Binder changes against a bacterial lactoylglutathione lyase family enzyme

The binder covers a patch of β-strands and neighbouring loops, hydrophobic with charged residues around it, on a bacterial catechol 2,3-dioxygenase-like enzyme of the lactoylglutathione lyase family. All structures and binding effects here are presumably sensible estimates from structure prediction, and none has been measured.

Target sequence: MDMKLEVVILPVGDVDRAKGFYVERLGWRLDADFPIDDGYRIVQVTPPGSECSIIFGEGLTQQEAGTLHGLQLTVTDILKAQEELASRGVEVSGPFRDETGAFHHAGDTRRVPGVHPERASYGTFAAFKDLDGNEWFLQEVTERAPGR

Starting binder, 93 residues: GEFRFNFYISADGSPRHYLRIVRNLIGIFPFIADKKGLSGDPDVKAVLKSMVERYDKMLDEYRKHKDKEEYREKFRQTAEQFGEDFANVLRGR

Here is the predicted structure of the unmutated complex.
Amino acid sequence: MDMKLEVVILPVGDVDRAKGFYVERLGWRLDADFPIDDGYRIVQVTPPGSECSIIFGEGLTQQEAGTLHGLQLTVTDILKAQEELASRGVEVSGPFRDETGAFHHAGDTRRVPGVHPERASYGTFAAFKDLDGNEWFLQEVTERAPGR
Amino acid sequence: GEFRFNFYISADGSPRHYLRIVRNLIGIFPFIADKKGLSGDPDVKAVLKSMVERYDKMLDEYRKHKDKEEYREKFRQTAEQFGEDFANVLRGR
């Protein structure tokens, strides 16, 4: 049975400020902005090439703004992606790799500055936060493992 | 509220893109109705049921037709109409 992640609800503070970050600064596609009433608003934004979207707004979650961590995007050229994000005013941590060559999620422990020495697929990461503190990782994927 | 009927939906989305918007709305609107204590309201229930039925028809059209692009504007308008229908049924509640 296939299970595909369709939507992630992202906890934000000021909805217009978050919309500006994802749409204007990151250049992600604004799909819809539906202000249903005074207590509820739905904004859907989709990262380029993704079939999963983020949704944020008013009344959609009880999570405190900026508390979502561990979201991960893939890119084919992480140095170019960082340069592009930086040119748009996004502060990007990295590039970095894991000391052991494994994927690393626990804060910044065991992060080694720099790209993977051989630029191996899956081996290089970067990170950025939105204006509320929600955290995104970038992972460089140049070749997909069979079946992925 | 000043933004209640100023709905935005992308003008250059693909037919698949609009299907995904509609699918997401039919998942979120019942949550909003529940938070407002309106899950049992017969008019709200009827609107939500109609949205599911219209989505099922959209999905069937999308799957059956080779030229998906032919349906792009119809799907975009349906997604916009879902927002309007839901906001309208909530009006005064």

The binder lays a loop along the target's L30 to P35 and rests its first helix across the strands. Each trial changes the reference, the best binder so far.

Trial 1, Y8D, is expected to reduce affinity. In the binder's loop, Y8 packs on target L30, D31 and A32 and shares a backbone hydrogen bond with D33. The variant cannot be placed reliably. Aspartate probably loses the ring's packing while bringing negative charge near two target aspartates.

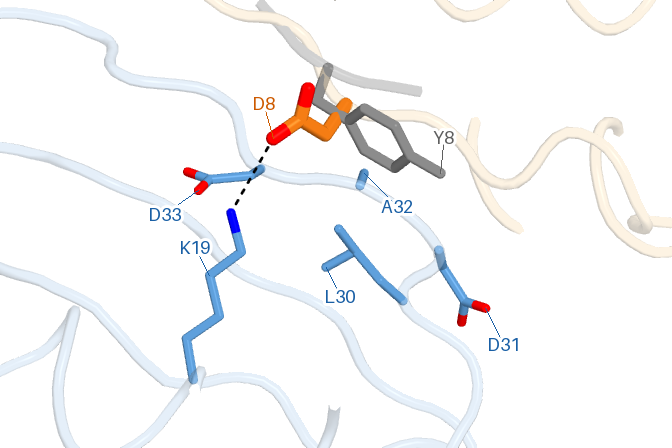
Y8D near target L30, D31, A32 and D33, with the old side chain gray, the new one orange and target residues blue. Dashes in these pictures mark polar contacts in a single prediction; some don't hold up in repeat predictions, and the text doesn't count them.

With H17Y+N24L in trial 2, predicted affinity falls sharply. These first-helix residues hydrogen-bond to the target, H17 to D31 and N24 to Q44, and N24 also touches target I55. Leucine's side chain cannot make such a bond and tyrosine is bulkier than histidine, but the pose is uncertain and either could be responsible.

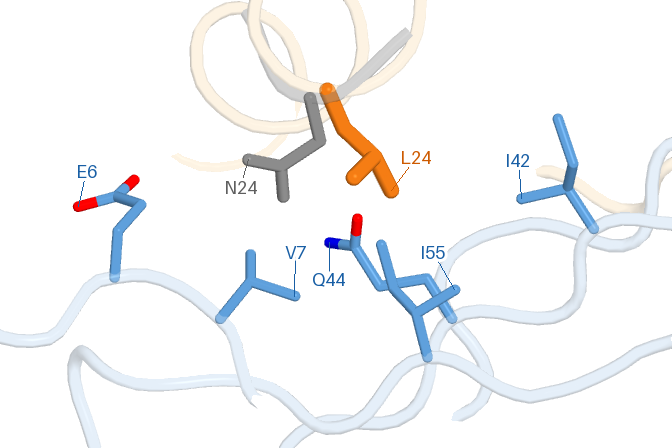
N24L, laid onto the earlier design's pose, near target V7, Q44 and I55.

Trial 3, F3K+F29L, is expected to reduce affinity. Binder F3 has no steady target contact, whereas F29 in the first helix rests on target I36 and I42. No dependable pose emerges. Leucine may cover those isoleucines less fully, though F3K could also contribute.

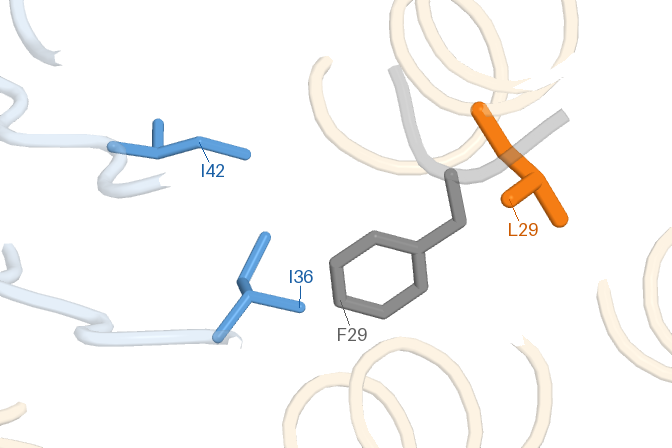
F29L beside target I36 and I42.

Predicted affinity falls steeply with K36R in trial 4. The first-helix lysine forms a salt bridge with target D37 and lies against Y40, while the variant's placement is unresolved. Arginine keeps the charge, so its larger, flat tip may be what fits poorly.

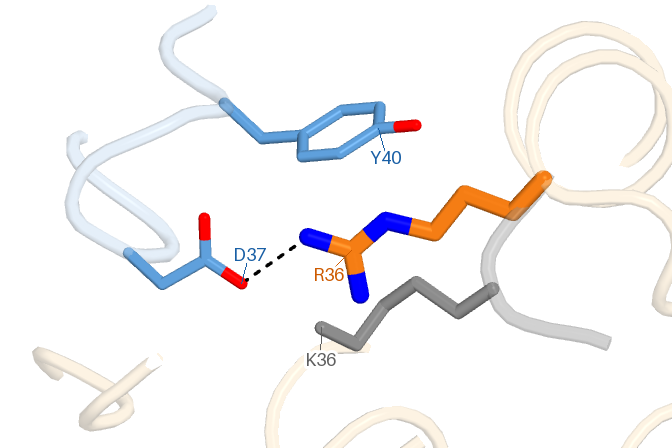
K36R beside target D37 and Y40.

In trial 5, H17F lowers predicted affinity and leaves the pose in doubt. Phenylalanine cannot replace the histidine's hydrogen bond to target D31. Both larger rings tried here appear in weaker predictions, suggesting that this charged spot suits a compact polar side chain.

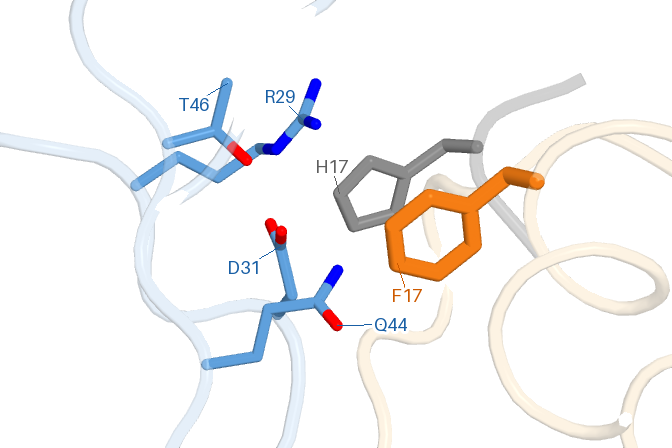
H17F among target R29, D31, Q44 and T46.

Trial 6, F7D+L90E, is expected to reduce affinity greatly. Loop residue F7 packs on target F34 and P35, and L90 in the third helix only grazes target I36 and D37. The variant has no trustworthy pose. Both changes put acids near a greasy patch flanked by aspartates, a likely mismatch, but their effects cannot be separated.

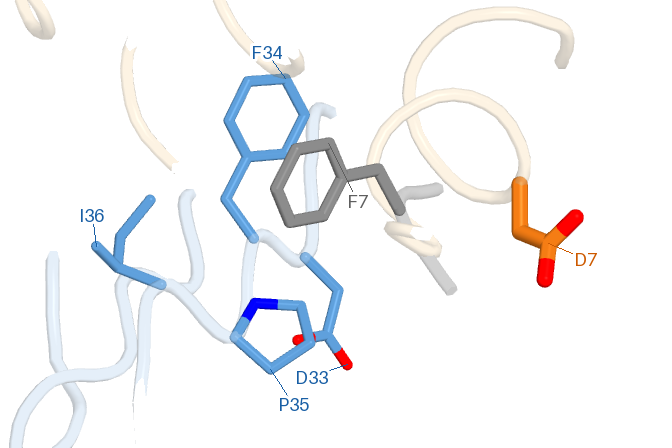
F7D, laid onto the earlier design's pose, near target F34, P35 and I36.

With S10N in trial 7, predicted affinity rises, and this becomes the reference. Like serine, the asparagine in this loop packs on target D31 and pairs with its backbone. Elsewhere, binder F5 and R91 gain contacts with target P35 and binder A87 reaches I36, while binder F7 leaves P35 and F29 leaves I36. The benefit may come from this resettling, since the local contacts do not explain it.

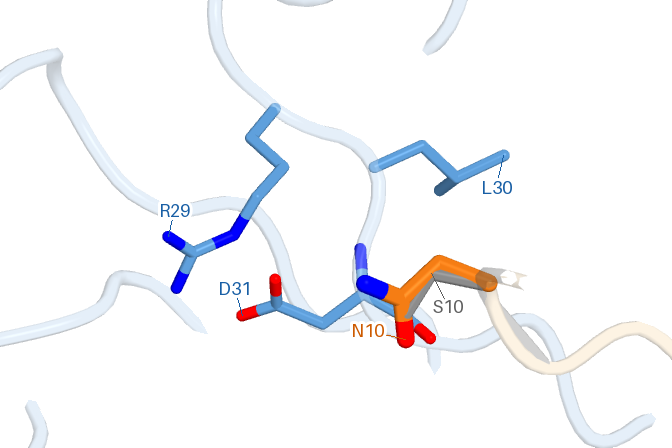
S10N beside target R29, L30 and D31.

Trial 8, K35R, leaves predicted affinity about the same, and the reference stays. Either side chain at this first-helix position lies against target Y40, as both have long aliphatic stems. Binder Y8 and N10 gain contacts with target D33 and L30 respectively, while binder A87 loses target I36.

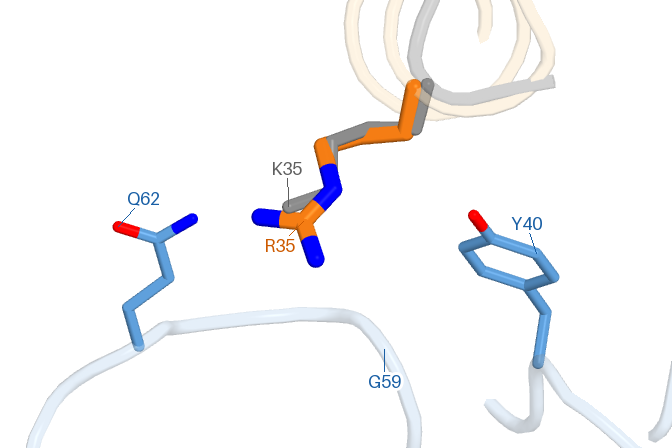
K35R near target Y40, G59 and Q62.

R20H, in trial 9, is expected to reduce affinity severely. From the first helix, R20 makes a salt bridge with target E6 and hydrogen bonds to S53 and the E51 backbone, despite the like charge of target R29 nearby. The variant finds no convincing pose. Histidine, shorter and mostly neutral, probably cannot span this network.

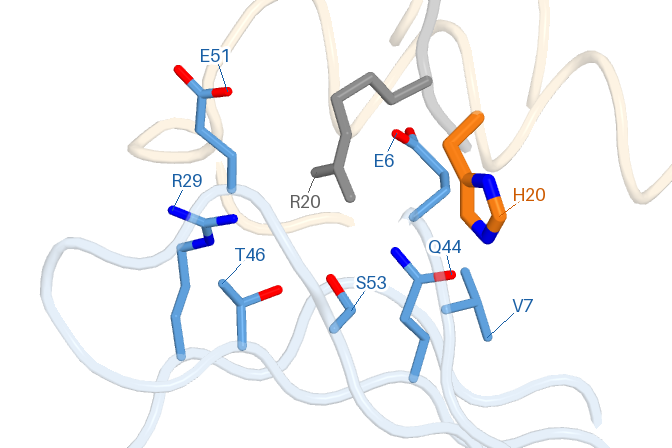
R20H among target E6, R29, E51 and S53.

In trial 10, N24Q+F86L brings a large fall in predicted affinity. Binder N24 hydrogen-bonds to target Q44, and F86 reaches from the third helix to target I36 and I42. A longer amide could misalign the bond and a smaller hydrophobe could leave a gap, but with the pose unsettled neither can be singled out.

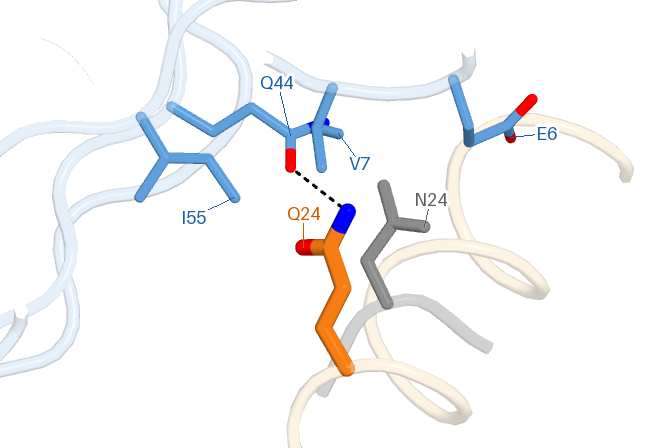
N24Q near target V7, Q44 and I55.

Trial 11, G13L, is expected to enhance affinity and joins S10N in the reference. The loop glycine has no steady target contact, whereas leucine packs on target R29 and D31, plausibly using the carbon stems of these charged residues. Binder F7 gains target P35 and I36, and N10 bonds to the target's L30 backbone. In exchange, binder F5 and R91 let go of target P35, and H17 loses a hydrogen bond to target R29.

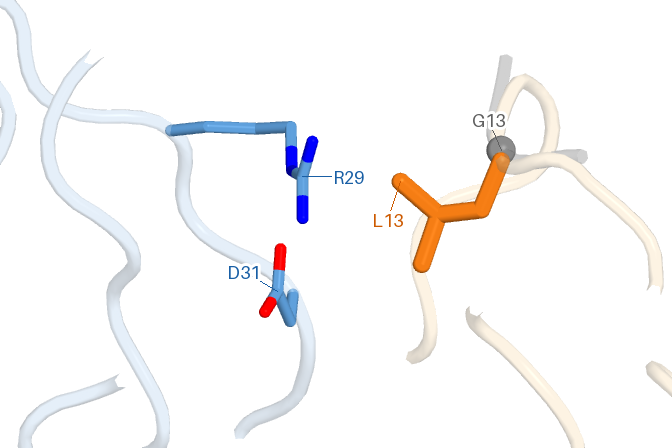
G13L beside target R29 and D31.

Predicted affinity falls heavily with I32V in trial 12. Valine still touches target Y40 from the first helix, but binder I21, L25 and F29 lose their packing on target D31, I42 and I36 respectively. Binder R16 and R20 gain contacts with target E6. Removing one carbon appears to disturb the hydrophobic fit along the helix.

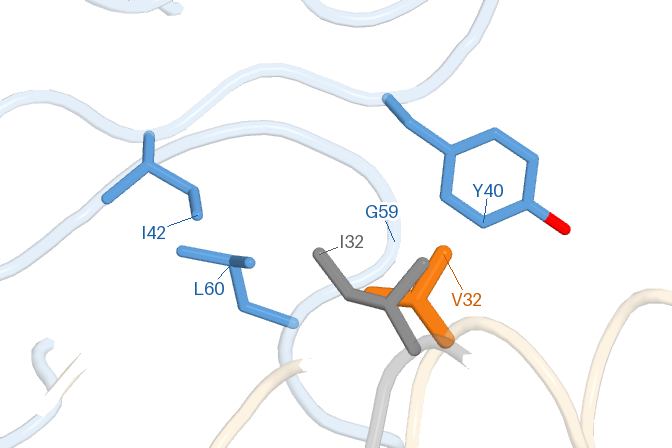
I32V among target Y40, I42, G59 and L60.

Trial 13, R16S+I32V, is also expected to reduce affinity greatly. Serine loses the first-helix arginine's salt bridge to target E51, and valine again stays on target Y40. Binder F7, L25 and I28 lose packing on target I36, I42 and I55 respectively. Since I32V alone already causes a large predicted loss, the cost of R16S is unclear.

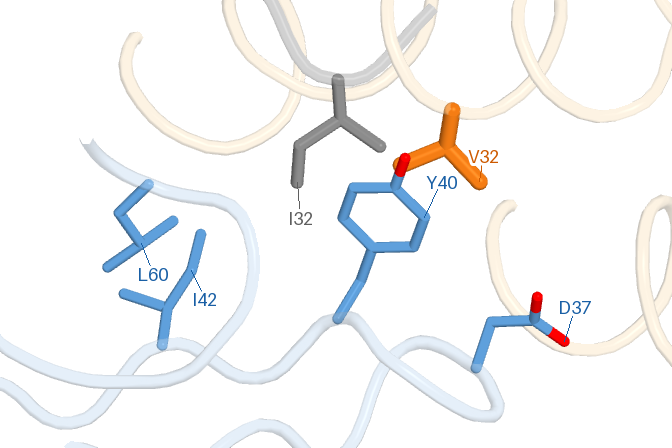
I32V near target D37, Y40, I42 and L60.

With I32E in trial 14, predicted affinity falls a long way and no reliable pose remains. Glutamate puts charge where isoleucine packs on target Y40. Together with valine, this suggests the position needs both hydrophobicity and enough bulk.

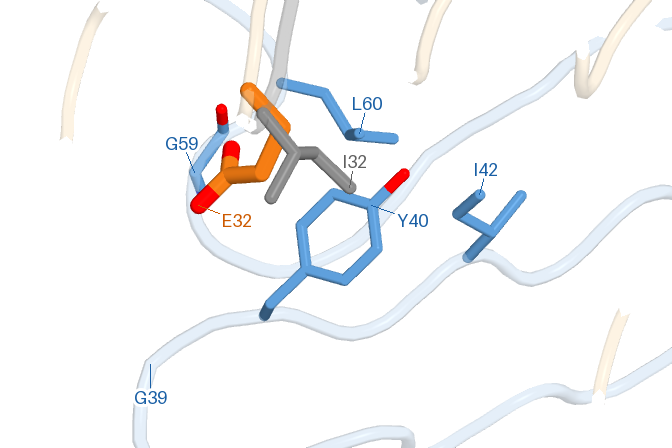
I32E among target Y40, I42 and L60.

Trial 15, G83K, is expected to reduce affinity. The third-helix glycine just brushes target F34 and I36, while lysine makes no steady contact and the binder shifts. Binder R16 gains contacts with target E6 and E51, but I21 leaves target D31 and N24 leaves target Q44 and I55. There may be too little room for a long side chain in the original pose.

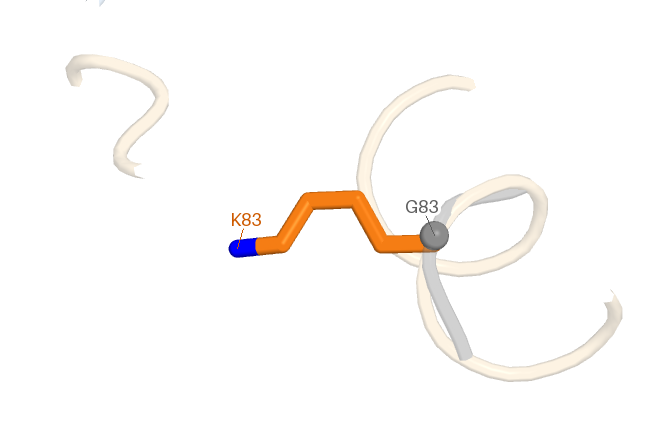
G83K, with the old binder laid onto the new pose and no target residue close enough to draw.

In trial 16, F31I+K35R raises predicted affinity and becomes the reference. In the first helix, F31 packs on target L60, whereas isoleucine only skims target I9 and L60. Residue 35 moves from target Y40 to G59, where arginine packs and hydrogen-bonds to the backbone. Binder I28 gains target I9, and N24 loses target I55. K35R alone was neutral on an earlier reference, so the smaller residue 31 may let arginine reach the target loop, but F31I is untested alone.

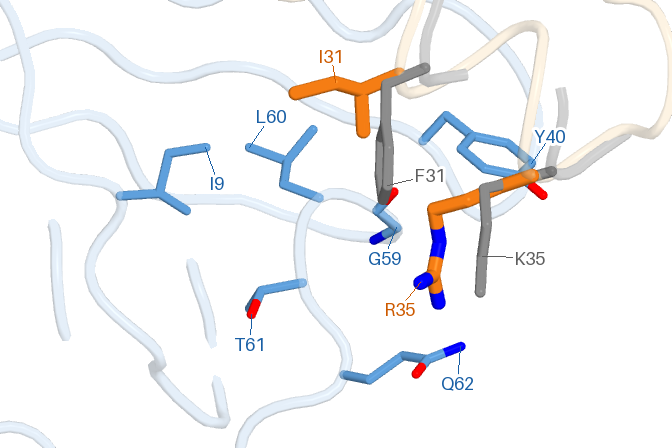
F31I+K35R near target I9, Y40, G59 and L60.

The best design overall carries S10N+G13L+F31I+K35R. Its modelled interface is confident, and it is expected to enhance affinity greatly over the start.

Final binder: GEFRFNFYINADLSPRHYLRIVRNLIGIFPIIADRKGLSGDPDVKAVLKSMVERYDKMLDEYRKHKDKEEYREKFRQTAEQFGEDFANVLRGR

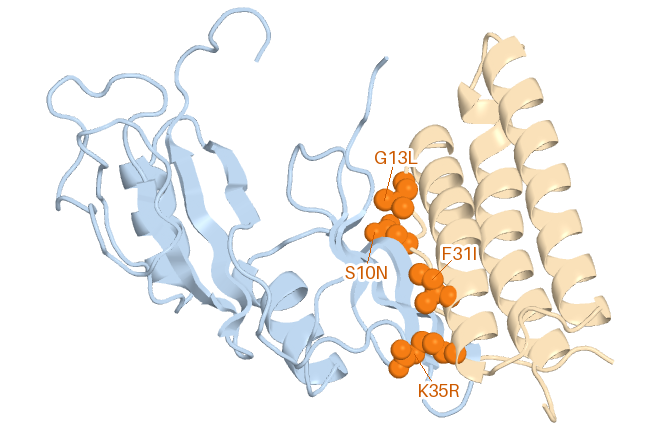
The whole final complex, with the target pale blue, the binder pale orange and side chains that differ from the start as orange spheres.

The predictions favor a binder loop that pairs with the target backbone at D31 and D33, with aromatics at binder positions 7 and 8, asparagine at 10 and leucine at 13. They favor covering the target's F34, I36, Y40, I42 and I55 with substantial hydrophobes, here binder L25, I28, F29, I32 and F86, although of these only I32 is tested alone.

Around that core, the favored polar residues are binder H17 by target R29 and D31, N24 toward Q44, R16 and R20 toward the E6 and E51 patch, and K36 at D37. Binder I31 with R35 suits the target's G59 loop. The predictions argue against acids at packing positions, larger rings at 17 and lysine at 83, and against assuming that conservative changes such as I32V or K36R are harmless.